How a three-helix face of a small designed protein meets thioredoxin

The target is thioredoxin from Clostridium, possibly one domain of the full sequence. Thioredoxins are small proteins that reduce disulfide bonds in other proteins, using a pair of cysteines.

Target sequence: MAITELNNDNFKSKVESQEVVLIEFYADWCNVCKQLIEVLEVVAKENSKVKFYKINTEENKALSREYRVLSLPTFLVFKNGEMVEKINGFKPKQEIEQLLEKYI

The binder is a helical miniprotein of 86 residues.

Starting binder sequence: SSPIEQIVRFIRRVLRGDEEELADQVWDIIYRLQRDGVDMEPLEDEIAEVMEAIDDDDPERLREALRRLARALEEMEEREEEEERR

The site on the target combines one face of a helix, with Thr57, Lys61, Ser64 and Arg65, and nearby loops that supply Trp29, Arg68, Val69, Leu70, Ser71 and Leu72. It is therefore a greasy patch bordered by positive charge, with exposed backbone in the Val69 to Leu72 stretch. In the starting design, the binder's second helix does most of the work. Its Trp27, Ile30 and Tyr31 cover the target's Leu70, its Gln34 and Arg35 reach Trp29, and its Asp24 and Asp28 pair with Arg65 and Lys61. From the third helix, Met51 meets Leu70 and Asp55 pairs with Arg68. Every structure here is computed, and so is every verdict on whether a change strengthens, weakens or preserves binding; nothing was measured.

The first candidate carries p.Trp27Met, in the middle of the second helix. It is expected to be a much stronger binder than the starting design, and becomes the running best. Trp27 lies against the target's Ser64, Arg65, Arg68 and Leu70 and hydrogen-bonds to the backbone of Val69. Met27 gives up that bond but sits against Lys61, Ser64 and Arg65. A slimmer, flexible side chain may suit this stretch of the target's helix better than a bulky ring.

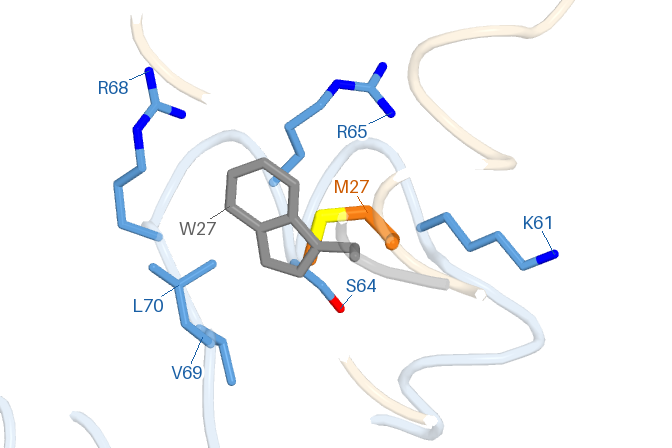
Close-up of p.Trp27Met, with the old side chain gray, the new one orange and target residues Lys61, Ser64, Arg65, Arg68, Val69 and Leu70 blue. Here and below, any dashes link polar atoms that lie close in one sampled model; the discussion ignores those that don't recur across predictions.

Another candidate combines p.Met27Ile, p.Ile30Lys and p.Arg35Leu, all on the second helix. Together they are predicted to be severely damaging, so the running best stands. Before the changes, Met27 touches Lys61, Ser64 and Arg65 of the target, Ile30 covers Leu70, and Arg35 lies along Trp29. Afterwards the computation settles on no reliable placement, so there are no new contacts to read. Putting a charged lysine where isoleucine met leucine is a plausible contributor, but the three changes cannot be separated.

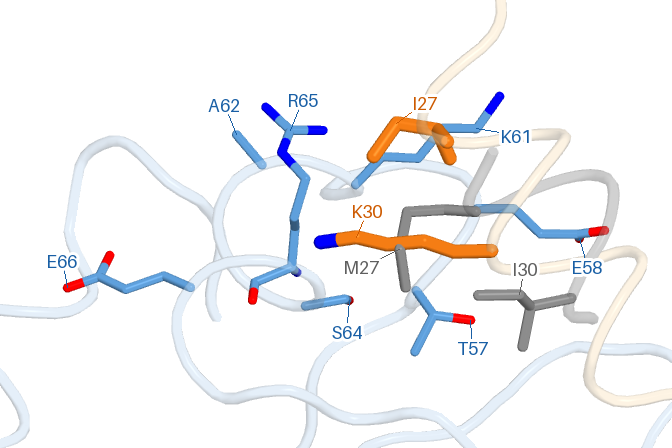
Close-up of p.Met27Ile and p.Ile30Lys, laid onto the earlier design's pose, near target residues Lys61, Ser64 and Arg65.

Next comes p.Met51Ser, on the third helix. This candidate is expected to be a weaker binder than the running best, which is kept. Met51 rests on the target's Arg68 and Leu70; Ser51 only grazes them. Met27 and Tyr31 of the binder newly reach Leu70, and Asp55 adds contact with Arg68, yet this does not appear to compensate. Serine is probably too short and too polar to replace methionine's greasy cover.

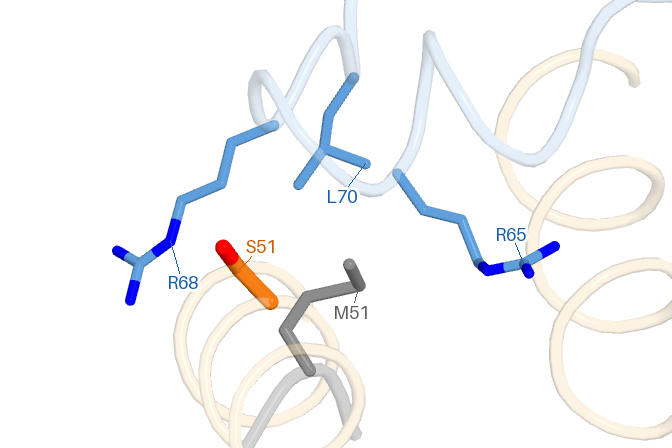
Close-up of p.Met51Ser, with target residues Arg65, Arg68 and Leu70.

The following candidate joins p.Asp24Ile and p.Tyr31Phe on the second helix with p.Asp55Ser on the third. It is predicted to bind far more weakly, and nothing is carried forward. In the running best, Asp24 pairs with the target's Arg65, Asp55 pairs with Arg68, and Tyr31 hydrogen-bonds to the backbone of Val69 while lying against Trp29, Thr57, Val69 and Leu72. No trustworthy pose emerges for the variant. Two negative charges facing arginines are removed at once, which may matter, though the set does not show which change hurts most.

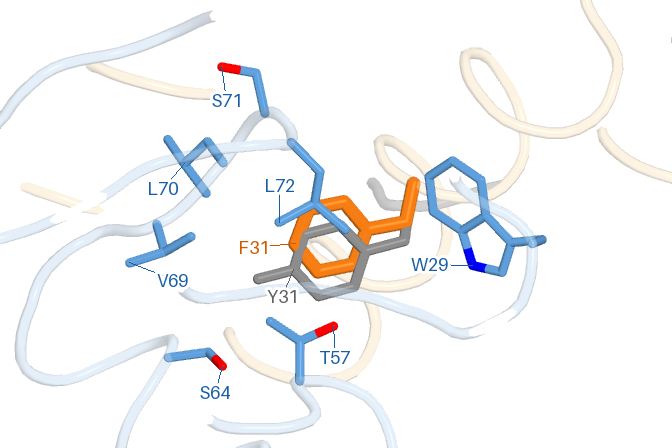
Close-up of p.Tyr31Phe, with target residues Trp29, Thr57, Val69, Leu70 and Leu72 among those drawn.

Here p.Ile30Lys returns, now with p.Ile54Thr and p.Asp55Glu on the third helix. The trio is expected to hurt binding badly, and the running best is unchanged. Ile30 covers the target's Leu70, Ile54 leans on Arg65, and Asp55 pairs with Arg68. The variant's position on the target cannot be assigned with confidence. Lysine's charge is again a poor match for Leu70, but p.Asp55Glu keeps the negative charge, and no single change can be blamed.

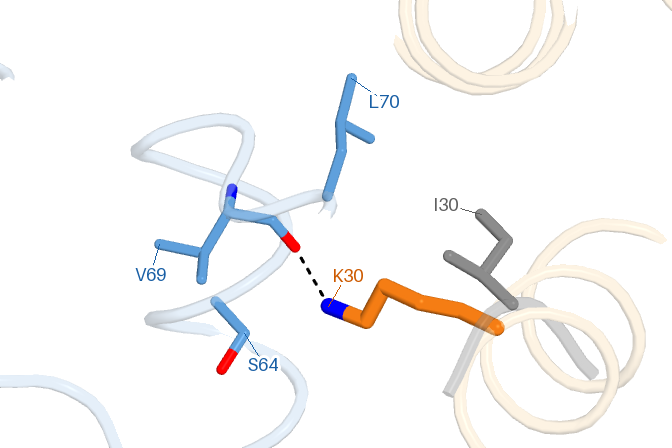
Close-up of p.Ile30Lys, with target residues Ser64, Val69 and Leu70.

A candidate with p.Arg9Ala on the first helix, p.Met40Gln in the loop between helices two and three, and p.Ala48Asn on the third helix follows. It is predicted to be advantageous, and all three changes enter the running best. The contacts do not explain why: residues 9 and 48 have no steady partner on the target before or after, and residue 40 only brushes Leu70 in both versions. The benefit belongs to the set, not to any one member.

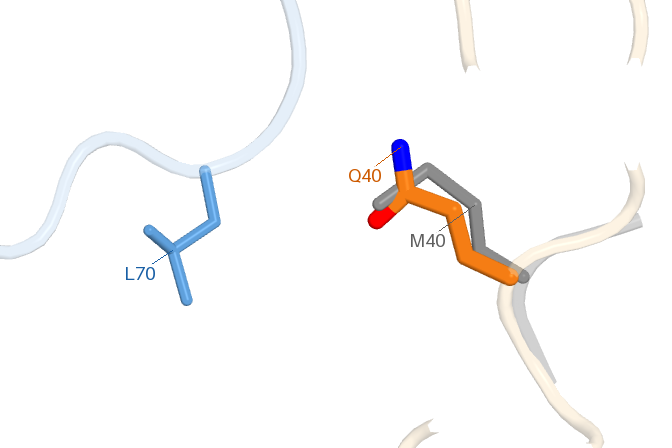
Close-up of p.Met40Gln, with target residue Leu70.

The next set is p.Met27Leu and p.Tyr31Ser on the second helix, plus p.Glu52Tyr on the third. This candidate is expected to be a much weaker binder, so it is set aside. Tyr31 touches the target's Thr57, Val69, Leu70 and Leu72 and hydrogen-bonds to Val69's backbone; Met27 lies against Lys61, Ser64 and Arg65; Glu52 makes only slight contact with Arg68. The variant yields no dependable pose. Serine offers none of tyrosine's aromatic surface, a likely but unisolated part of the loss.

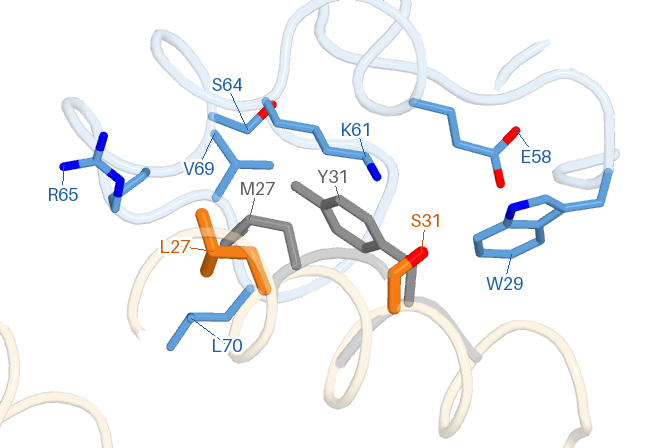
Close-up of p.Met27Leu and p.Tyr31Ser, with target residues Lys61, Ser64, Arg65, Val69 and Leu70 among those drawn.

With p.Ile30Tyr, a single residue on the second helix changes. The prediction is strongly damaging, and Ile30 stays. Tyr30 still rests on the target's Leu70, so the direct contact survives. Its neighbors shift instead: Met27 gains Leu70 but loses Lys61, Asp28 loses its packing against Lys61, and Tyr31 loses its packing against Val69. The larger ring probably crowds a space that isoleucine fits.

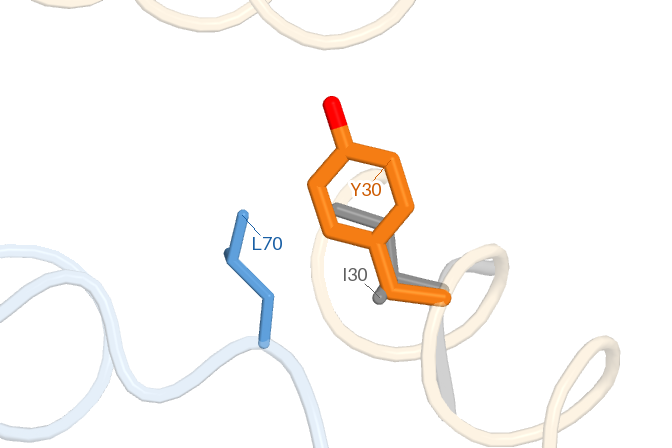
Close-up of p.Ile30Tyr, with target residue Leu70.

The change p.Arg86Gln falls at the very end of the binder chain. It is predicted to be tolerated, with binding about the same as the running best, which is retained. Neither side chain has a steady contact with the target, so removing this positive charge has no visible consequence at the interface.

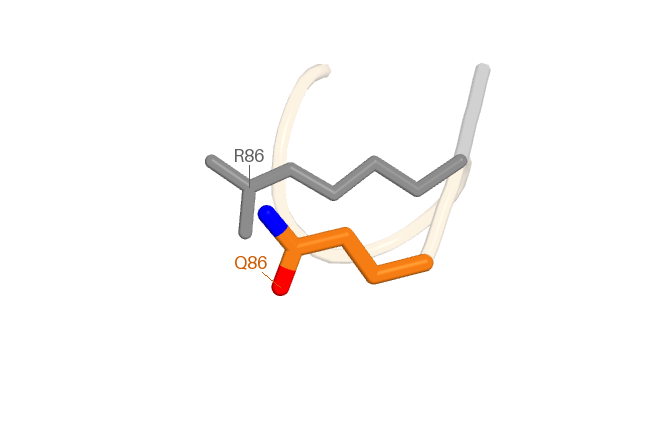
Close-up of p.Arg86Gln, where no target residue is close enough to be drawn.

Another single change, p.Tyr31Pro, sits in the center of the second helix. It is expected to weaken binding greatly, and is not kept. Tyr31 loses its contacts with the target's Thr57, Val69 and Leu72 and its hydrogen bond to Val69's backbone; Pro31 just skims Trp29 and Leu70. The binder's Asp24 also loses its packing against Lys61. Proline lacks the aromatic ring and fits poorly inside a helix, so both features may contribute.

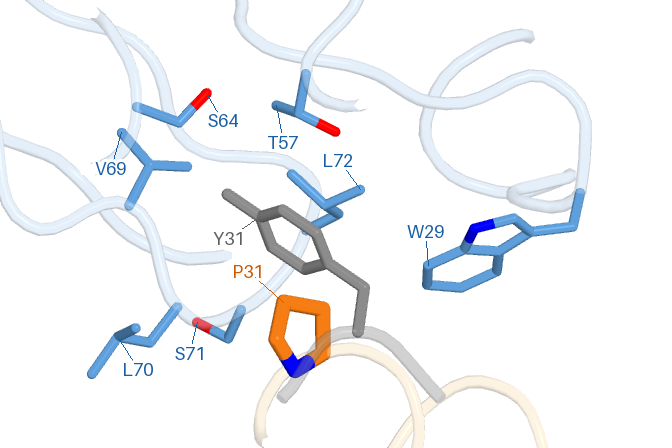
Close-up of p.Tyr31Pro, with target residues Trp29, Thr57, Val69, Leu70 and Leu72 among those drawn.

The candidate now at hand has p.Asp18Arg in the loop after the first helix, with p.Val50Ala and p.Glu52Asp on the third helix. It is expected to be a stronger binder, and all three changes are carried forward. Residues 18 and 50 have no steady target contact in either version. Glu52 merely grazes the target's Arg68, whereas Asp52 forms a salt bridge with it, and the neighboring Met51 adds contact with Arg65. The new charge pairing is a reasonable explanation, but the set does not isolate it.

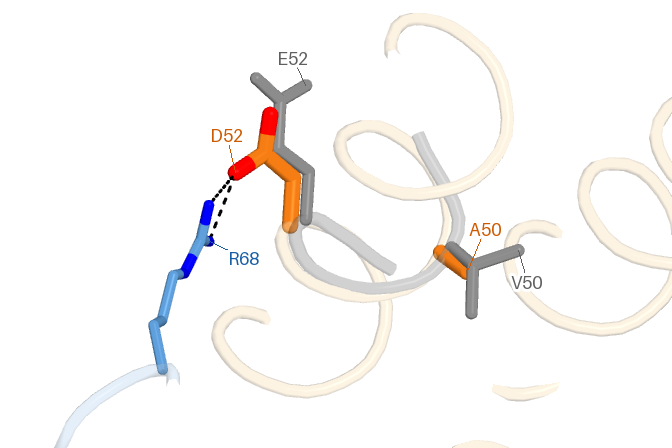
Close-up of p.Glu52Asp and p.Val50Ala, with target residue Arg68.

In the loop before the third helix, p.Gln40Asn shortens a polar side chain. The effect is predicted to be neutral, and the running best keeps Gln40. Both residues lightly touch the target's Leu70. They carry the same kind of amide group, consistent with the lack of a difference.

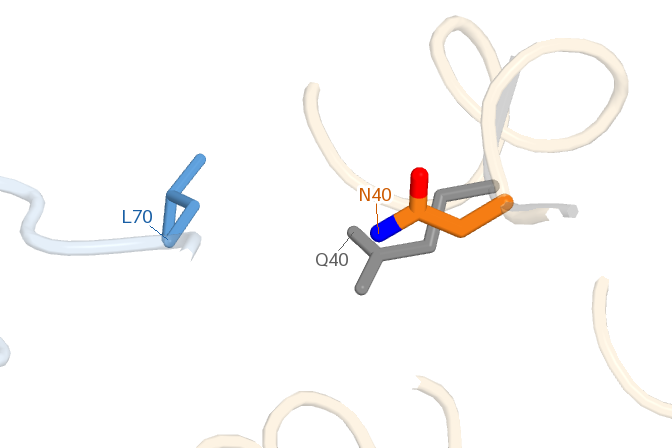
Close-up of p.Gln40Asn, with target residue Leu70.

Position 31 changes again in p.Tyr31Glu. The candidate is predicted to bind far more weakly, and Tyr31 remains. Glu31 hydrogen-bonds to the target's Trp29 and lies against Trp29 and Glu58, but gives up Thr57, Val69, Leu72 and the bond to Val69's backbone. Gln34 gains contact with Ser71. Placing a negative charge close to the target's own Glu58 is probably unfavorable.

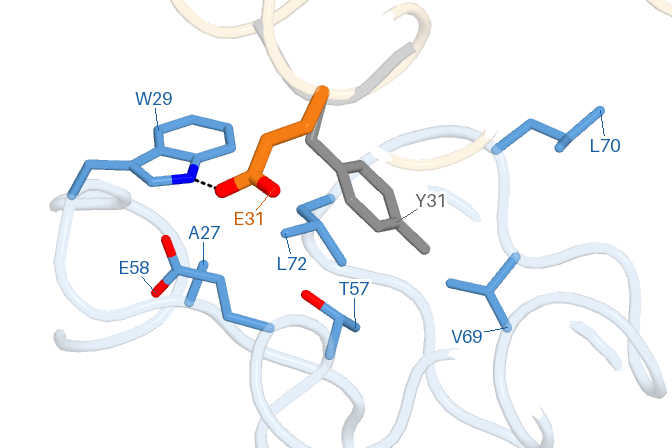
Close-up of p.Tyr31Glu, with target residues Trp29, Thr57, Glu58, Val69 and Leu72 among those drawn.

Consider p.Asp24Glu on the second helix together with p.Ile47Gln and p.Ile54Thr on the third. This combination is expected to hurt, and the running best stays in place. Glu24 still touches the target's Lys61 but loses the salt bridge with Arg65, while Thr54 has much less contact with Arg65 than Ile54 has. Residue 47 only grazes Leu70 either way, and Gln40 gains a hydrogen bond to Leu70's backbone. Weaker engagement of Arg65 may explain the result, without showing which change is responsible.

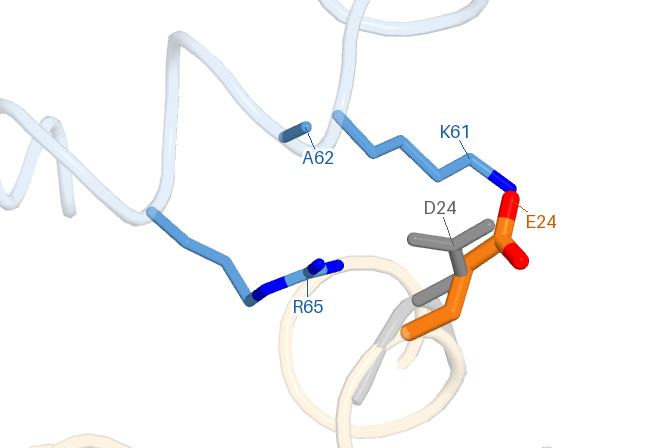
Close-up of p.Asp24Glu, with target residues Lys61, Ala62 and Arg65.

Three more changes arrive together: p.Gln34Leu and p.Arg35Pro on the second helix, and p.Ile54Val on the third. They are predicted to be highly damaging, and none is kept. Gln34 lies against the target's Trp29 and Leu72 and hydrogen-bonds to Leu72's backbone; Arg35 lies along Trp29; Ile54 leans on Arg65. The variant has no well-defined placement. Proline may disturb the helix, but its share cannot be separated from the others.

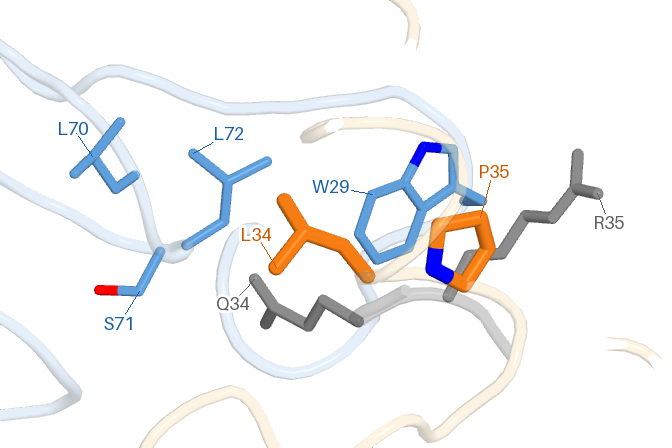
Close-up of p.Gln34Leu and p.Arg35Pro, with target residues Trp29, Leu70, Ser71 and Leu72.

The second helix also hosts p.Ile30Thr, p.Tyr31Phe and p.Arg35Leu in one candidate. Binding is expected to be much weaker, leaving the running best as it is. Much of the packing persists: Thr30 still meets the target's Leu70, Leu35 still meets Trp29, and Phe31 covers Trp29, Thr57, Leu70 and Leu72. Met27 gains Leu70 and Gln34 gains Ser71. What disappears is Tyr31's hydrogen bond to Val69's backbone, since phenylalanine has no hydroxyl. That may be costly, although the other two changes remain possible causes.

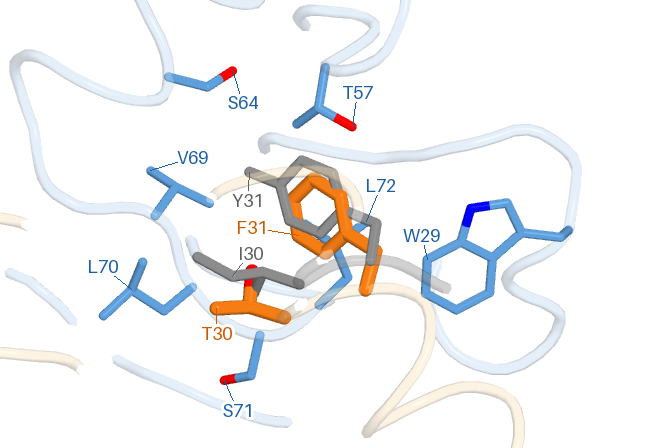
Close-up of p.Tyr31Phe and p.Ile30Thr, with target residues Trp29, Thr57, Val69, Leu70 and Leu72 among those drawn.

On the fourth helix, p.Glu74Arg reverses a charge. It is predicted to be tolerated, about level with the running best, which is not replaced. Neither residue has a steady contact with the target, so the interface gives no reason to expect a difference.

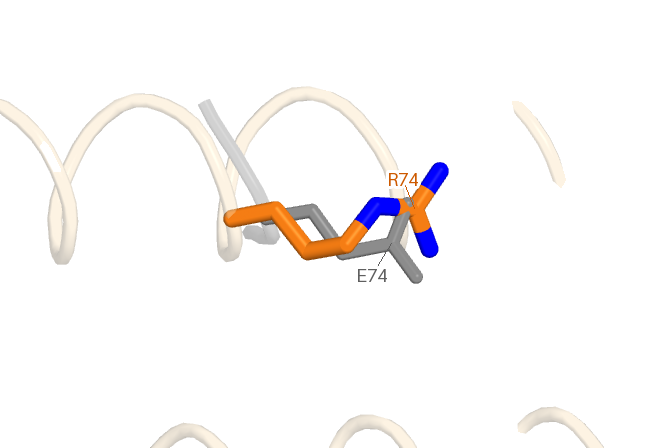
Close-up of p.Glu74Arg, where no target residue is close enough to be drawn.

Position 24 is altered alone in p.Asp24Tyr. This candidate is expected to be a weaker binder, and Asp24 is retained. Asp24 lies against the target's Lys61 and pairs with Arg65; Tyr24 only skims Lys61, Ala62 and Arg65, while the binder's Tyr31 gains Ser64. Losing a negative charge between two positive residues is the likely reason.

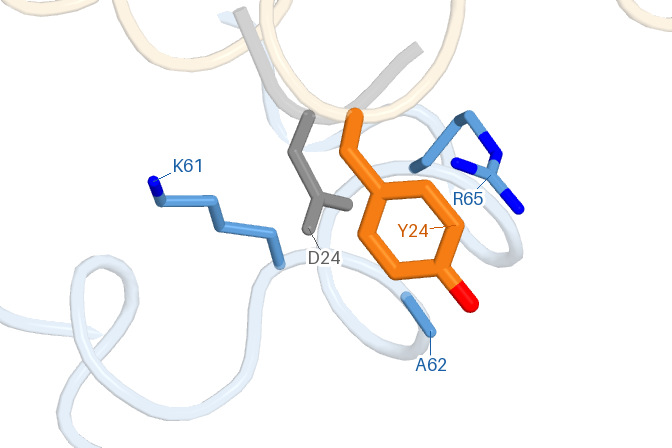
Close-up of p.Asp24Tyr, with target residues Lys61, Ala62 and Arg65.

The next candidate brings p.Arg35Lys on the second helix together with p.Ile47Ala and p.Asn48Leu on the third. It is predicted to bind more weakly, and the running best is kept. Leu48 gains firm contact with the target's Arg68 and Leu70, Lys35 still lies along Trp29, and residue 47 still only grazes Leu70. Elsewhere, Gln34 gains Ser71, while Gln40 and Glu44 gain contact with Leu70. Against this, Ala23 loses Arg65 and Asp24 loses its salt bridge there. That loss may outweigh the gains, but no one change can be held responsible.

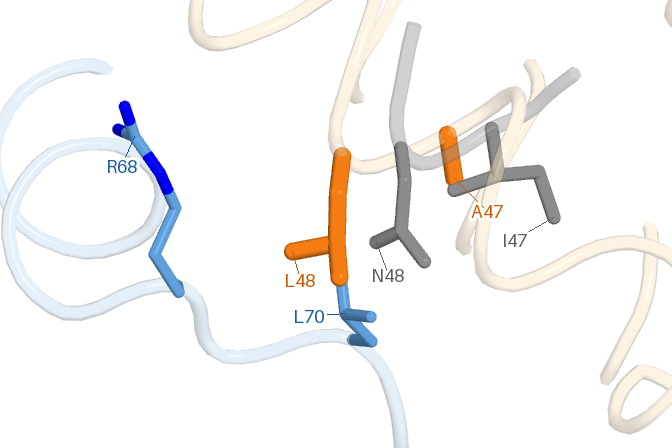
Close-up of p.Asn48Leu and p.Ile47Ala, with target residues Arg68 and Leu70.

The overall best is therefore the design that combines p.Trp27Met; p.Arg9Ala, p.Met40Gln and p.Ala48Asn; and p.Asp18Arg, p.Val50Ala and p.Glu52Asp. It is expected to be a much stronger binder than the starting design.

Final binder sequence: SSPIEQIVAFIRRVLRGREEELADQVMDIIYRLQRDGVDQEPLEDEINEAMDAIDDDDPERLREALRRLARALEEMEEREEEEERR

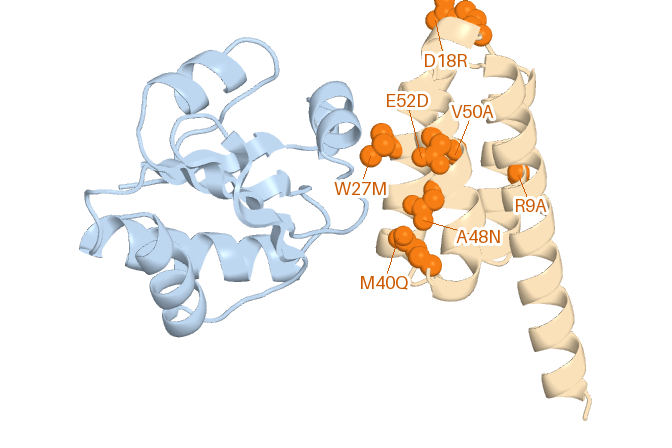
The whole final complex, with the target pale blue, the binder pale orange and the side chains that differ from the start shown as orange spheres.

What does this target want from a binder? The predictions favor a second helix that places greasy and aromatic groups over the loop and negative charges beside the target's Lys61 and Arg65. Position 31 is the most thoroughly tested. Tyrosine is favored there, covering Thr57, Val69 and Leu72 and bonding to Val69's backbone. Proline and glutamate are each strongly unfavorable alone, and serine and phenylalanine appear only in failing sets. Position 30 favors isoleucine against Leu70: tyrosine alone is strongly unfavorable, and lysine and threonine fail in company. Position 27 favors methionine over tryptophan, while isoleucine and leucine remain unresolved because they were tried only with other changes.

For charge, keep aspartate at 24, where tyrosine alone is unfavorable and glutamate and isoleucine occur only in losing sets. Asp28, which pairs with Lys61, was never varied. On the third helix, Met51 is favored over serine for covering Arg65, Arg68 and Leu70. Aspartate at 52 and 55 can pair with Arg68, though neither position was tested alone. Ile54, Gln34 and Arg35 also make useful-looking contacts with Arg65 or Trp29, and every set that altered them did worse, which is a caution and not proof.

Avoid, then, positive charge facing Leu70, negative charge near Glu58, and proline within the second helix. Away from the interface there is more freedom: the single changes at 74 and 86 are predicted to be neutral, as is asparagine for glutamine at 40. Even so, two improving sets included residues without steady target contact, so distant positions may still matter in ways the contacts do not reveal.